Mutating a minibinder against Cmr5

The target is the CRISPR type III-B/RAMP module-associated protein Cmr5 from Pyramidobacter.

Target sequence: MLTNGQKMARAAFTAVKKVCAGGKYEDYKRFALSFPCLIHSCGLVQAATFADAKGQTKYLEGLQEVLQNVETGCSDDLVASAREADLKEYMRLSRRALEAAAWIKRCCESLDGAENGGPR

Starting binder: MESIEEQFLEVLEEYEEDEEIDKEELIIQVLSYLNANILKDIDSEEKKEKTKEYRKILEKYLKKRS

Co-folded model of the target and the binder:
Amino acid sequence: MLTNGQKMARAAFTAVKKVCAGGKYEDYKRFALSFPCLIHSCGLVQAATFADAKGQTKYLEGLQEVLQNVETGCSDDLVASAREADLKEYMRLSRRALEAAAWIKRCCESLDGAENGGPR
Amino acid sequence: MESIEEQFLEVLEEYEEDEEIDKEELIIQVLSYLNANILKDIDSEEKKEKTKEYRKILEKYLKKRS
Repeated sequence: MLTNGQKMARAAFTAVKKVCAGGKYEDYKRFALSFPCLIHSCGLVQAATFADAKGQTKYLEGLQEVLQNVETGCSDDLVASAREADLKEYMRLSRRALEAAAWIKRCCESLDGAENGGPR
Repeated sequence: MESIEEQFLEVLEEYEEDEEIDKEELIIQVLSYLNANILKDIDSEEKKEKTKEYRKILEKYLKKRS
């Protein structure tokens, strides 16, 4: 019924709204807006490890939840999944993670418009 | 266990002949895999040298494809 993109989009909105309700959204948003570029420039496992090192727990949880809504081979631990994968699986996971991160970014941008644009 | 070159060729086989490939992004993701999963226990200077070697190999295979 739903495409993988539609499943990801719905999961991304849910994940972002959870953070909005829980507070600390501005720090989360700033990180979420930059994360797709980090994957592109540094690679999946490096980007995910960086998110963990920066204490972006809510971001990683949301990303992992989005990935779990599609068949990617991802467990509830993205870094572990990426380290355990062979190259083929790693490349597939990287493409799905980039799509998921892009949806989370779009969701943050959408909420900015709806909330009449928070601070710049 | 297959060599990294064999695994890379299998990844390339998943792309169709006329499919556009972002070569730099592909190389970056493959190298990120190697650095994290294959080269993780190697001295940082040796890791840099092996990464350069693997990058040249990957670029060679991508050139042959185009």

All structures and binding effects described here come from computation, and none has been measured.

The first mutant combines Q to K at position 7 with S to Y at position 32, and its predicted binding trails that of the starting binder. In the binder's first helix, Q7 packs against target L87 and hydrogen bonds to its backbone, whereas K7 hardly reaches it. In the second helix, Y32 lies along target H40 through G43, giving up the serine's hydrogen bonds to Q46 and Y90. Binder Q29 and Y33 also lose hydrogen bonds to the target backbone. The tyrosine may be too bulky here, but either mutation could be responsible.

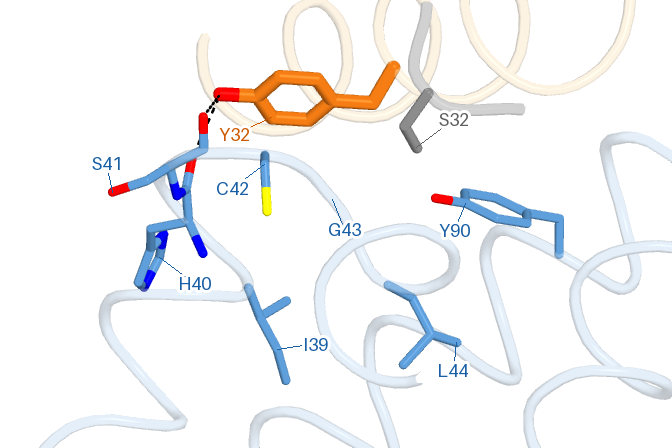
S32Y near target I39 through L44 and Y90, with the old side chain gray, the new one orange and target residues blue. Dashes in these pictures mark polar contacts in a single prediction; the text goes by what most predictions agree on, which may be fewer bonds.

Changing E to L at position 14 of the parent sequence is predicted to loosen binding. The glutamate, in the first helix, forms salt bridges with target K88, R92 and R95. Leucine still rests against K88 but offers no charge to this basic patch, which probably explains the cost, even though binder D18 picks up a bridge to R95.

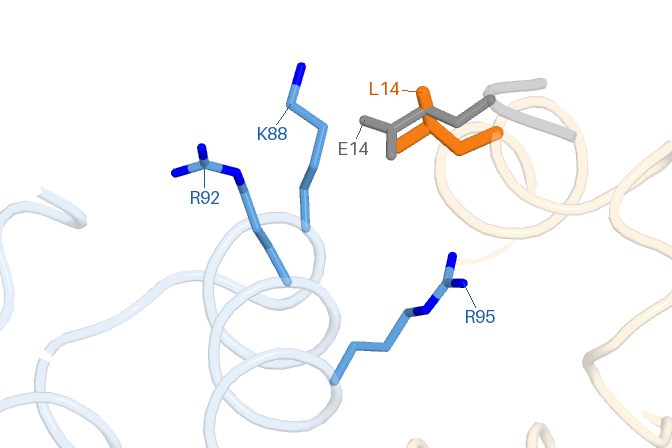
E14L with target K88, R92 and R95.

With L to I at position 26, the next mutant ranks above the parent sequence in predicted binding. Leucine in this second-helix position only grazes target M91, while isoleucine packs against it. Binder Y15 and Q29 gain packing too, although Q7, Y33 and A36 each lose a contact. Branching closer to the backbone seems to give a better fit against the methionine. I26 is carried forward.

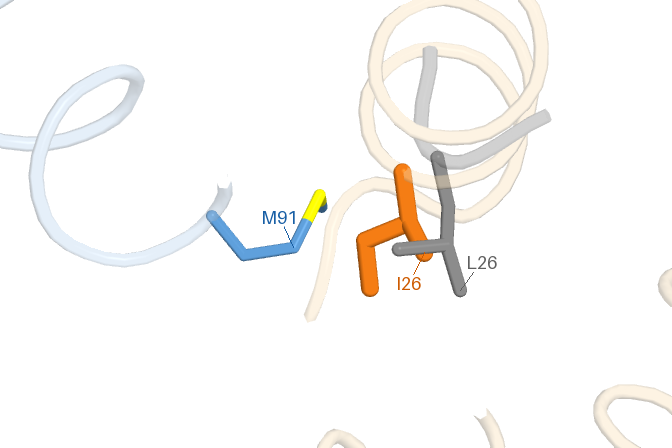
L26I beside target M91.

Computed binding with E to D at position 14 resembles that of the parent sequence. The shorter acid trades salt bridges with target R92 and R95 for one with K88. Taken with the leucine result, this suggests that a negative charge near the patch matters more than its exact partner. The parent keeps E14.

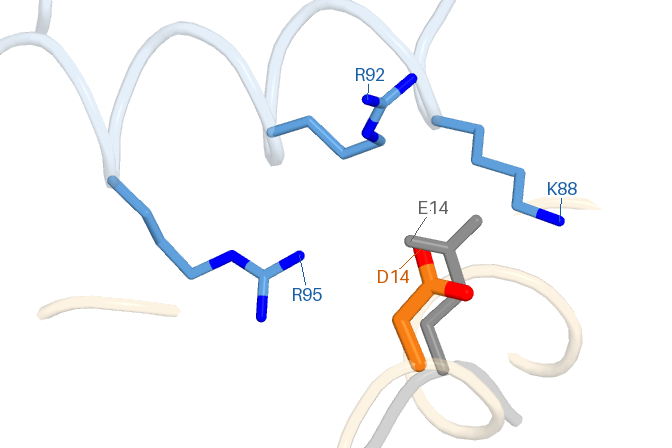
E14D with target K88, R92 and R95.

Introducing F to L at position 8 weakens predicted binding sharply. Both side chains make only glancing contact with target L87, and elsewhere binder E14 loses its packing on K88 while Y33 gains a hydrogen bond. These contacts don't explain so large a drop. The ring may help hold the first helix in place within the binder, but that is a guess.

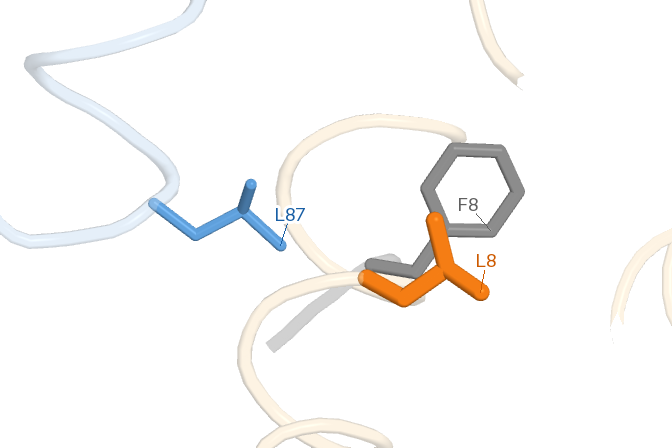
F8L near target L87.

Pairing E to D at position 14 with E to F at position 25 puts the modelled binding above that of the parent sequence. D14 is only just in contact with target K88 and R95. In the second helix, E25 hydrogen bonds to target H40 and packs on H40 and L98, while F25 spreads across H40, S94, R95 and L98. Binder D22 now supplies a hydrogen bond to H40, I28 packs on C42, and Q29 bonds to S94. Since D14 alone made little difference, the gain probably comes from the ring covering more of this surface. Both mutations enter the parent sequence.

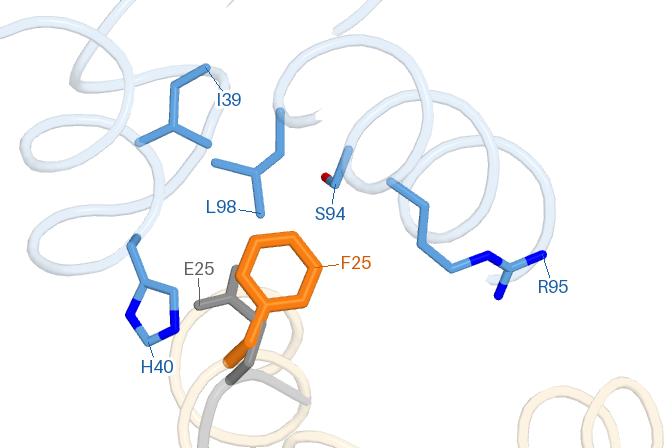
E25F with target I39, H40, S94, R95 and L98.

Predicted binding of the mutant with I to V at position 28 and Y to F at position 33 is close to the parent's. Both sites are in the second helix. Valine keeps the isoleucine's contacts with target S41 and C42. Phenylalanine keeps the packing on target D86, L87 and Y90 but lacks the tyrosine's hydrogen bond to the L87 backbone. The smaller side chains appear to cover what matters, and the parent stays as it is.

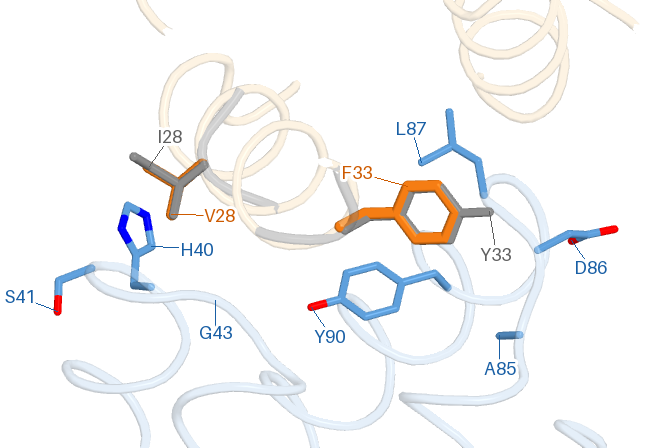
Y33F and I28V with target H40, S41, G43, A85, D86, L87 and Y90.

Substituting F to T at position 25 is expected to loosen binding greatly. Threonine touches and hydrogen bonds to target H40, but it cannot reach S94, R95 or L98, and binder D22 loses its own bond to H40. New contacts from binder V11 and Y15 don't make up the difference. This supports the idea that broad coverage at position 25 is worth more than a polar contact.

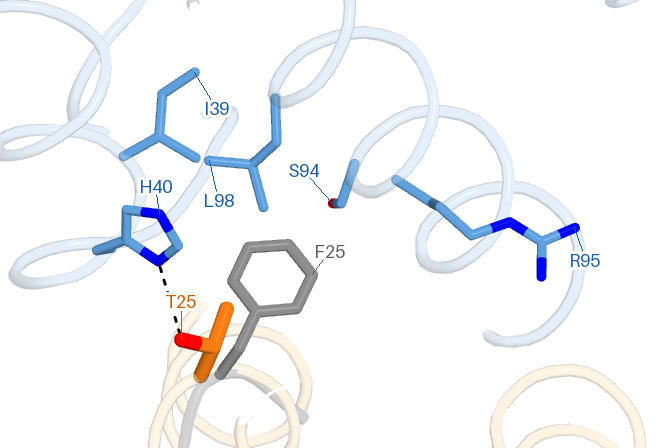
F25T with target I39, H40, S94, R95 and L98.

Next, Y to F at position 33 with D to N at position 43 comes out level with the parent sequence in the prediction. The ring again packs on target D86, L87 and Y90 without the hydroxyl's hydrogen bond. Binder position 43 sits in a loop and has no lasting target contact as either residue. Neither mutation is kept.

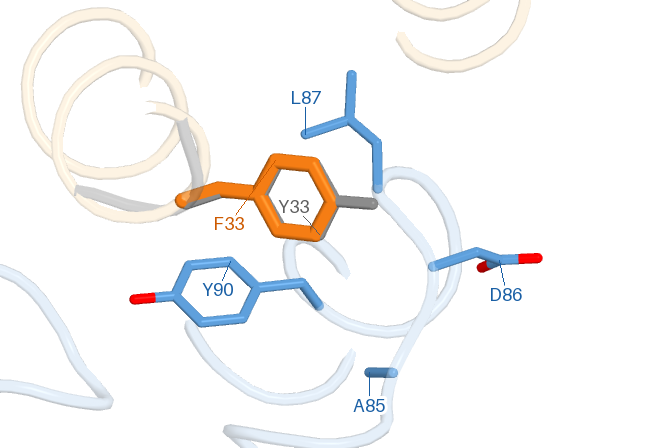
Y33F with target A85, D86, L87 and Y90.

Modelled binding with Q to S at position 29 is much like that of the parent sequence. This is surprising, because the second-helix glutamine hydrogen bonds to target S94 and the backbone of I39 and L44, and packs on G43, M91 and S94. Serine retains only the M91 contact. Perhaps those bonds barely repay the cost of taking the amide out of water. The parent retains Q29.

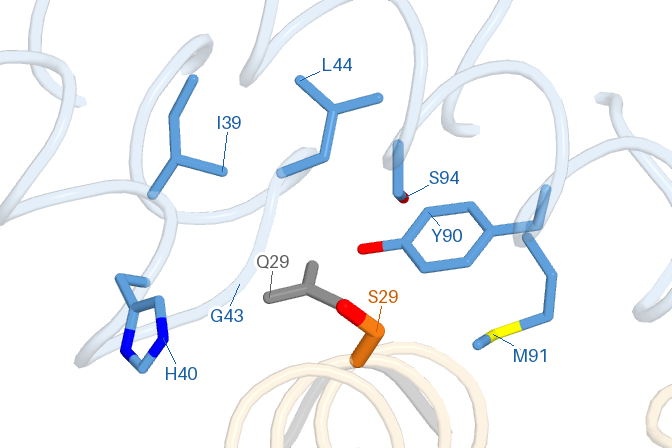
Q29S with target I39, H40, G43, L44, Y90, M91 and S94.

Mutating Y to K at position 15 is predicted to weaken binding a great deal. The tyrosine, in the loop after the first helix, packs against target R95 and hydrogen bonds to it. Lysine loses both interactions and puts a positive charge beside the arginine. Repulsion and lost packing probably both contribute.

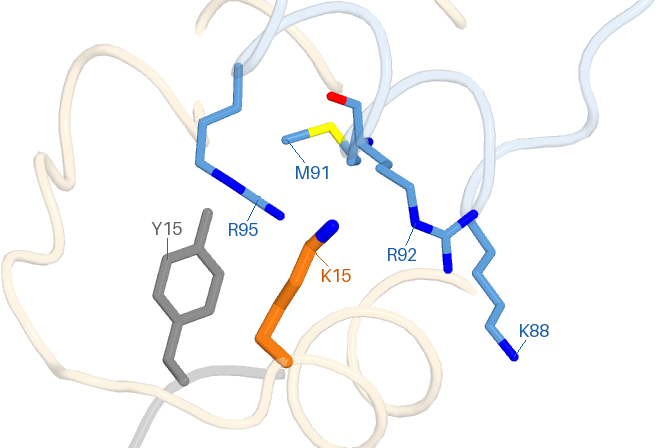
Y15K with target K88, M91, R92 and R95.

The combination of I to E at position 26 and Y to I at position 33 falls far below the parent sequence in computed binding. E26 still touches target M91, but places a charge against a nonpolar side chain. I33 keeps target L87 and Y90 while losing D86 and the backbone hydrogen bond. Binder V11 and V30 come off L87 and Q29 comes off M91, as E2 and Q7 engage K88. The hydrophobic center seems disturbed, though the two mutations can't be separated.

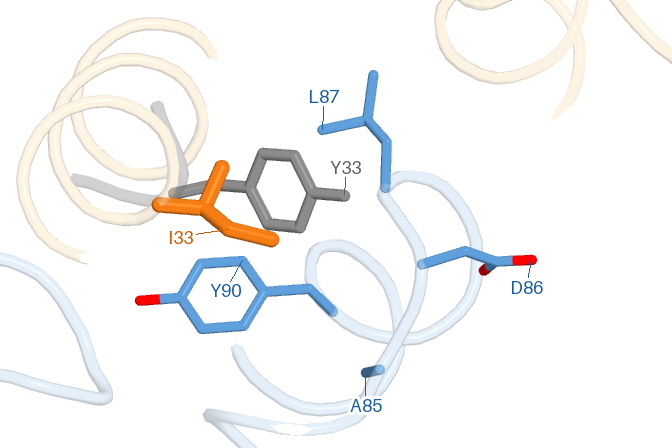
Y33I with target A85, D86, L87 and Y90.

Predicted binding with M to S at position 1 surpasses that of the parent sequence. Neither residue makes a stable target contact from the binder's N-terminus, and the one gain noted is binder V11 packing on target K88. Serine can cap the start of a helix, so an indirect effect is plausible, but the contacts leave the cause open. S1 is carried forward.

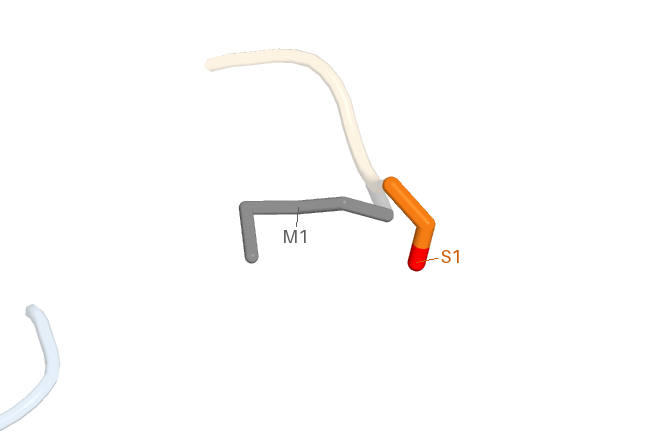
M1S, with no target residue close enough to be drawn.

Putting N to D at position 37 into this parent loosens the modelled binding severely. The asparagine, late in the second helix, just brushes target R83. Aspartate might seem a natural partner for that arginine, yet it makes no persistent contact. Farther away, binder V11 leaves target L87 and D14 loses its bridge to K88, while E10 and E19 form new salt bridges. The binder may be settling differently, since the small local change doesn't account for the result.

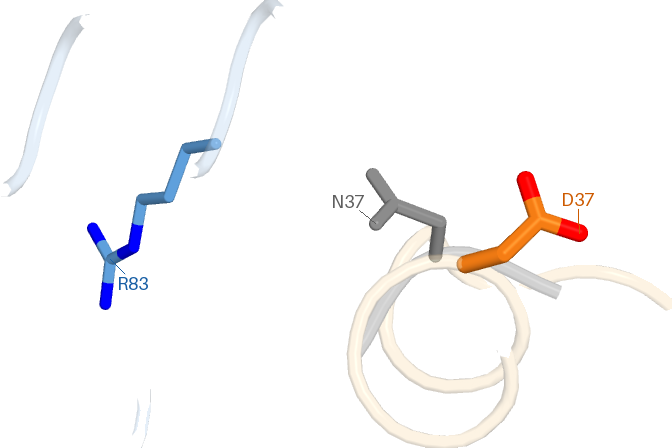
N37D near target R83.

On its own, Y to L at position 33 ranks far below the parent sequence in predicted binding. Like isoleucine, leucine touches target L87 and Y90 but misses D86 and the backbone hydrogen bond. Binder V11 and V30 again lose L87, and D14 loses its bridge to K88. Hydrophobicity alone appears insufficient, and the flat ring may help seat the neighboring residues.

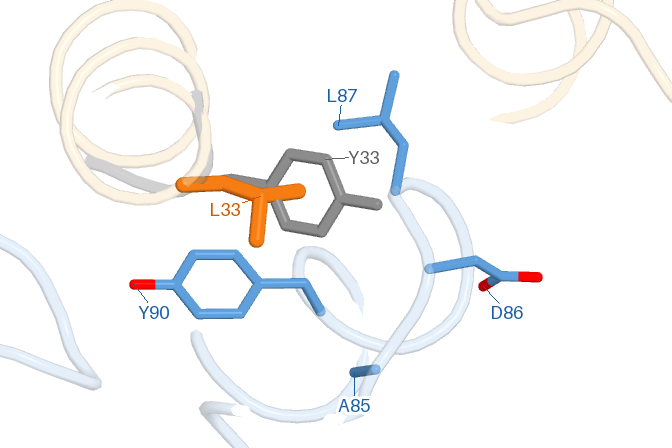
Y33L with target A85, D86, L87 and Y90.

Computed binding with Y to K at position 33 also lags far behind the parent's. Lysine packs on target L87 and Y90 and hydrogen bonds to the backbone of A82, R83 and A85, but loses the D86 packing and the bond to L87. Its new bonds apparently cannot replace a ring, perhaps because partly burying a charge is costly.

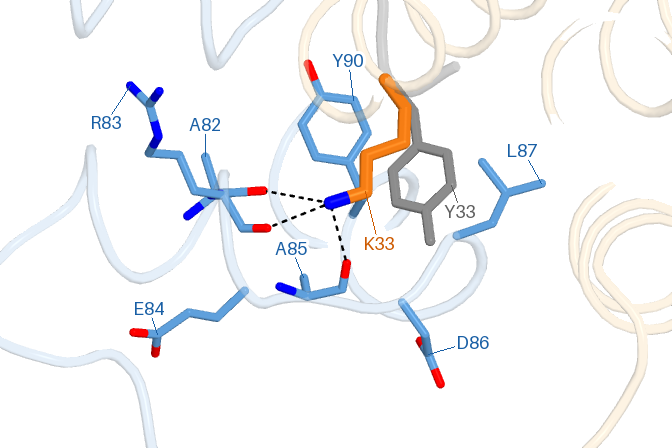
Y33K with target A82 through L87 and Y90.

Combining Y to F at position 33 with K to R at position 64 is predicted to preserve binding. Phenylalanine once more covers target D86, L87 and Y90, consistent with the ring mattering more than the hydroxyl. Position 64, in the binder's third helix, stays clear of the target with either side chain. The parent is unchanged.

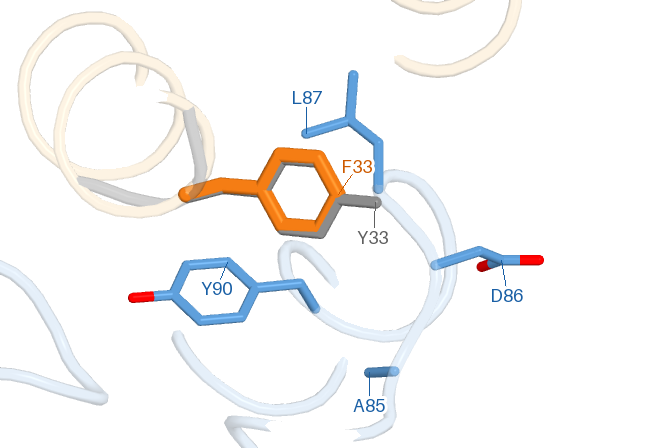
Y33F against target A85, D86, L87 and Y90.

With D to E at position 14 and Q to E at position 29, the prediction places the mutant below the parent sequence. E14 packs on target K88 and moves its salt bridge from K88 to R92. E29 adds packing on target L44 and Y90 and a hydrogen bond to Y90, but loses the bond to the I39 backbone. The two acids were interchangeable at position 14 earlier, so I suspect the charge at 29, which has no salt bridge partner, although this mutant doesn't isolate it.

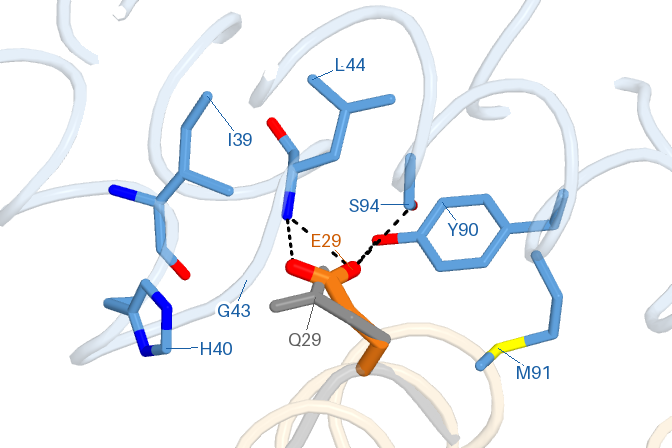
Q29E with target I39, H40, G43, L44, Y90, M91 and S94.

The best design overall carries M1S, E14D, E25F and L26I. Its predicted binding is far better than the starting binder's, and its interface is modelled with confidence.

Final binder: SESIEEQFLEVLEDYEEDEEIDKEFIIIQVLSYLNANILKDIDSEEKKEKTKEYRKILEKYLKKRS

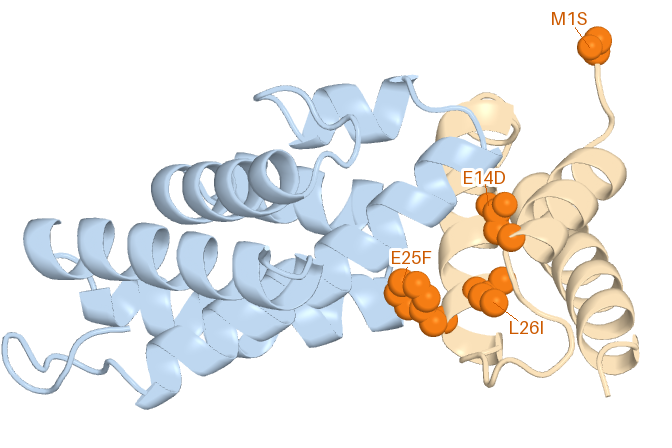
The final complex, with the target pale blue, the binder pale orange and the side chains that differ from the start as orange spheres.

For this target, the predictions favor a hydrophobic center, with binder V11, I26 and V30 covering target L87 and M91, flanked by aromatic rings. Position 25 does best with phenylalanine across target H40, S94, R95 and L98, while position 33 takes tyrosine or phenylalanine against D86, L87 and Y90. At the target's basic patch, they favor an acid at binder position 14 and tyrosine at 15. Binder position 29 accepts neutral glutamine or serine, and S1, F8 and N37 are preferred despite little or no direct contact.

The predictions argue against nonaromatic residues at 33, a small side chain at 25, lysine beside target R95 and removing the charge at 14. Acids at 26 or 29, lysine at 7 and tyrosine at 32 also look risky, though each appears only alongside another mutation.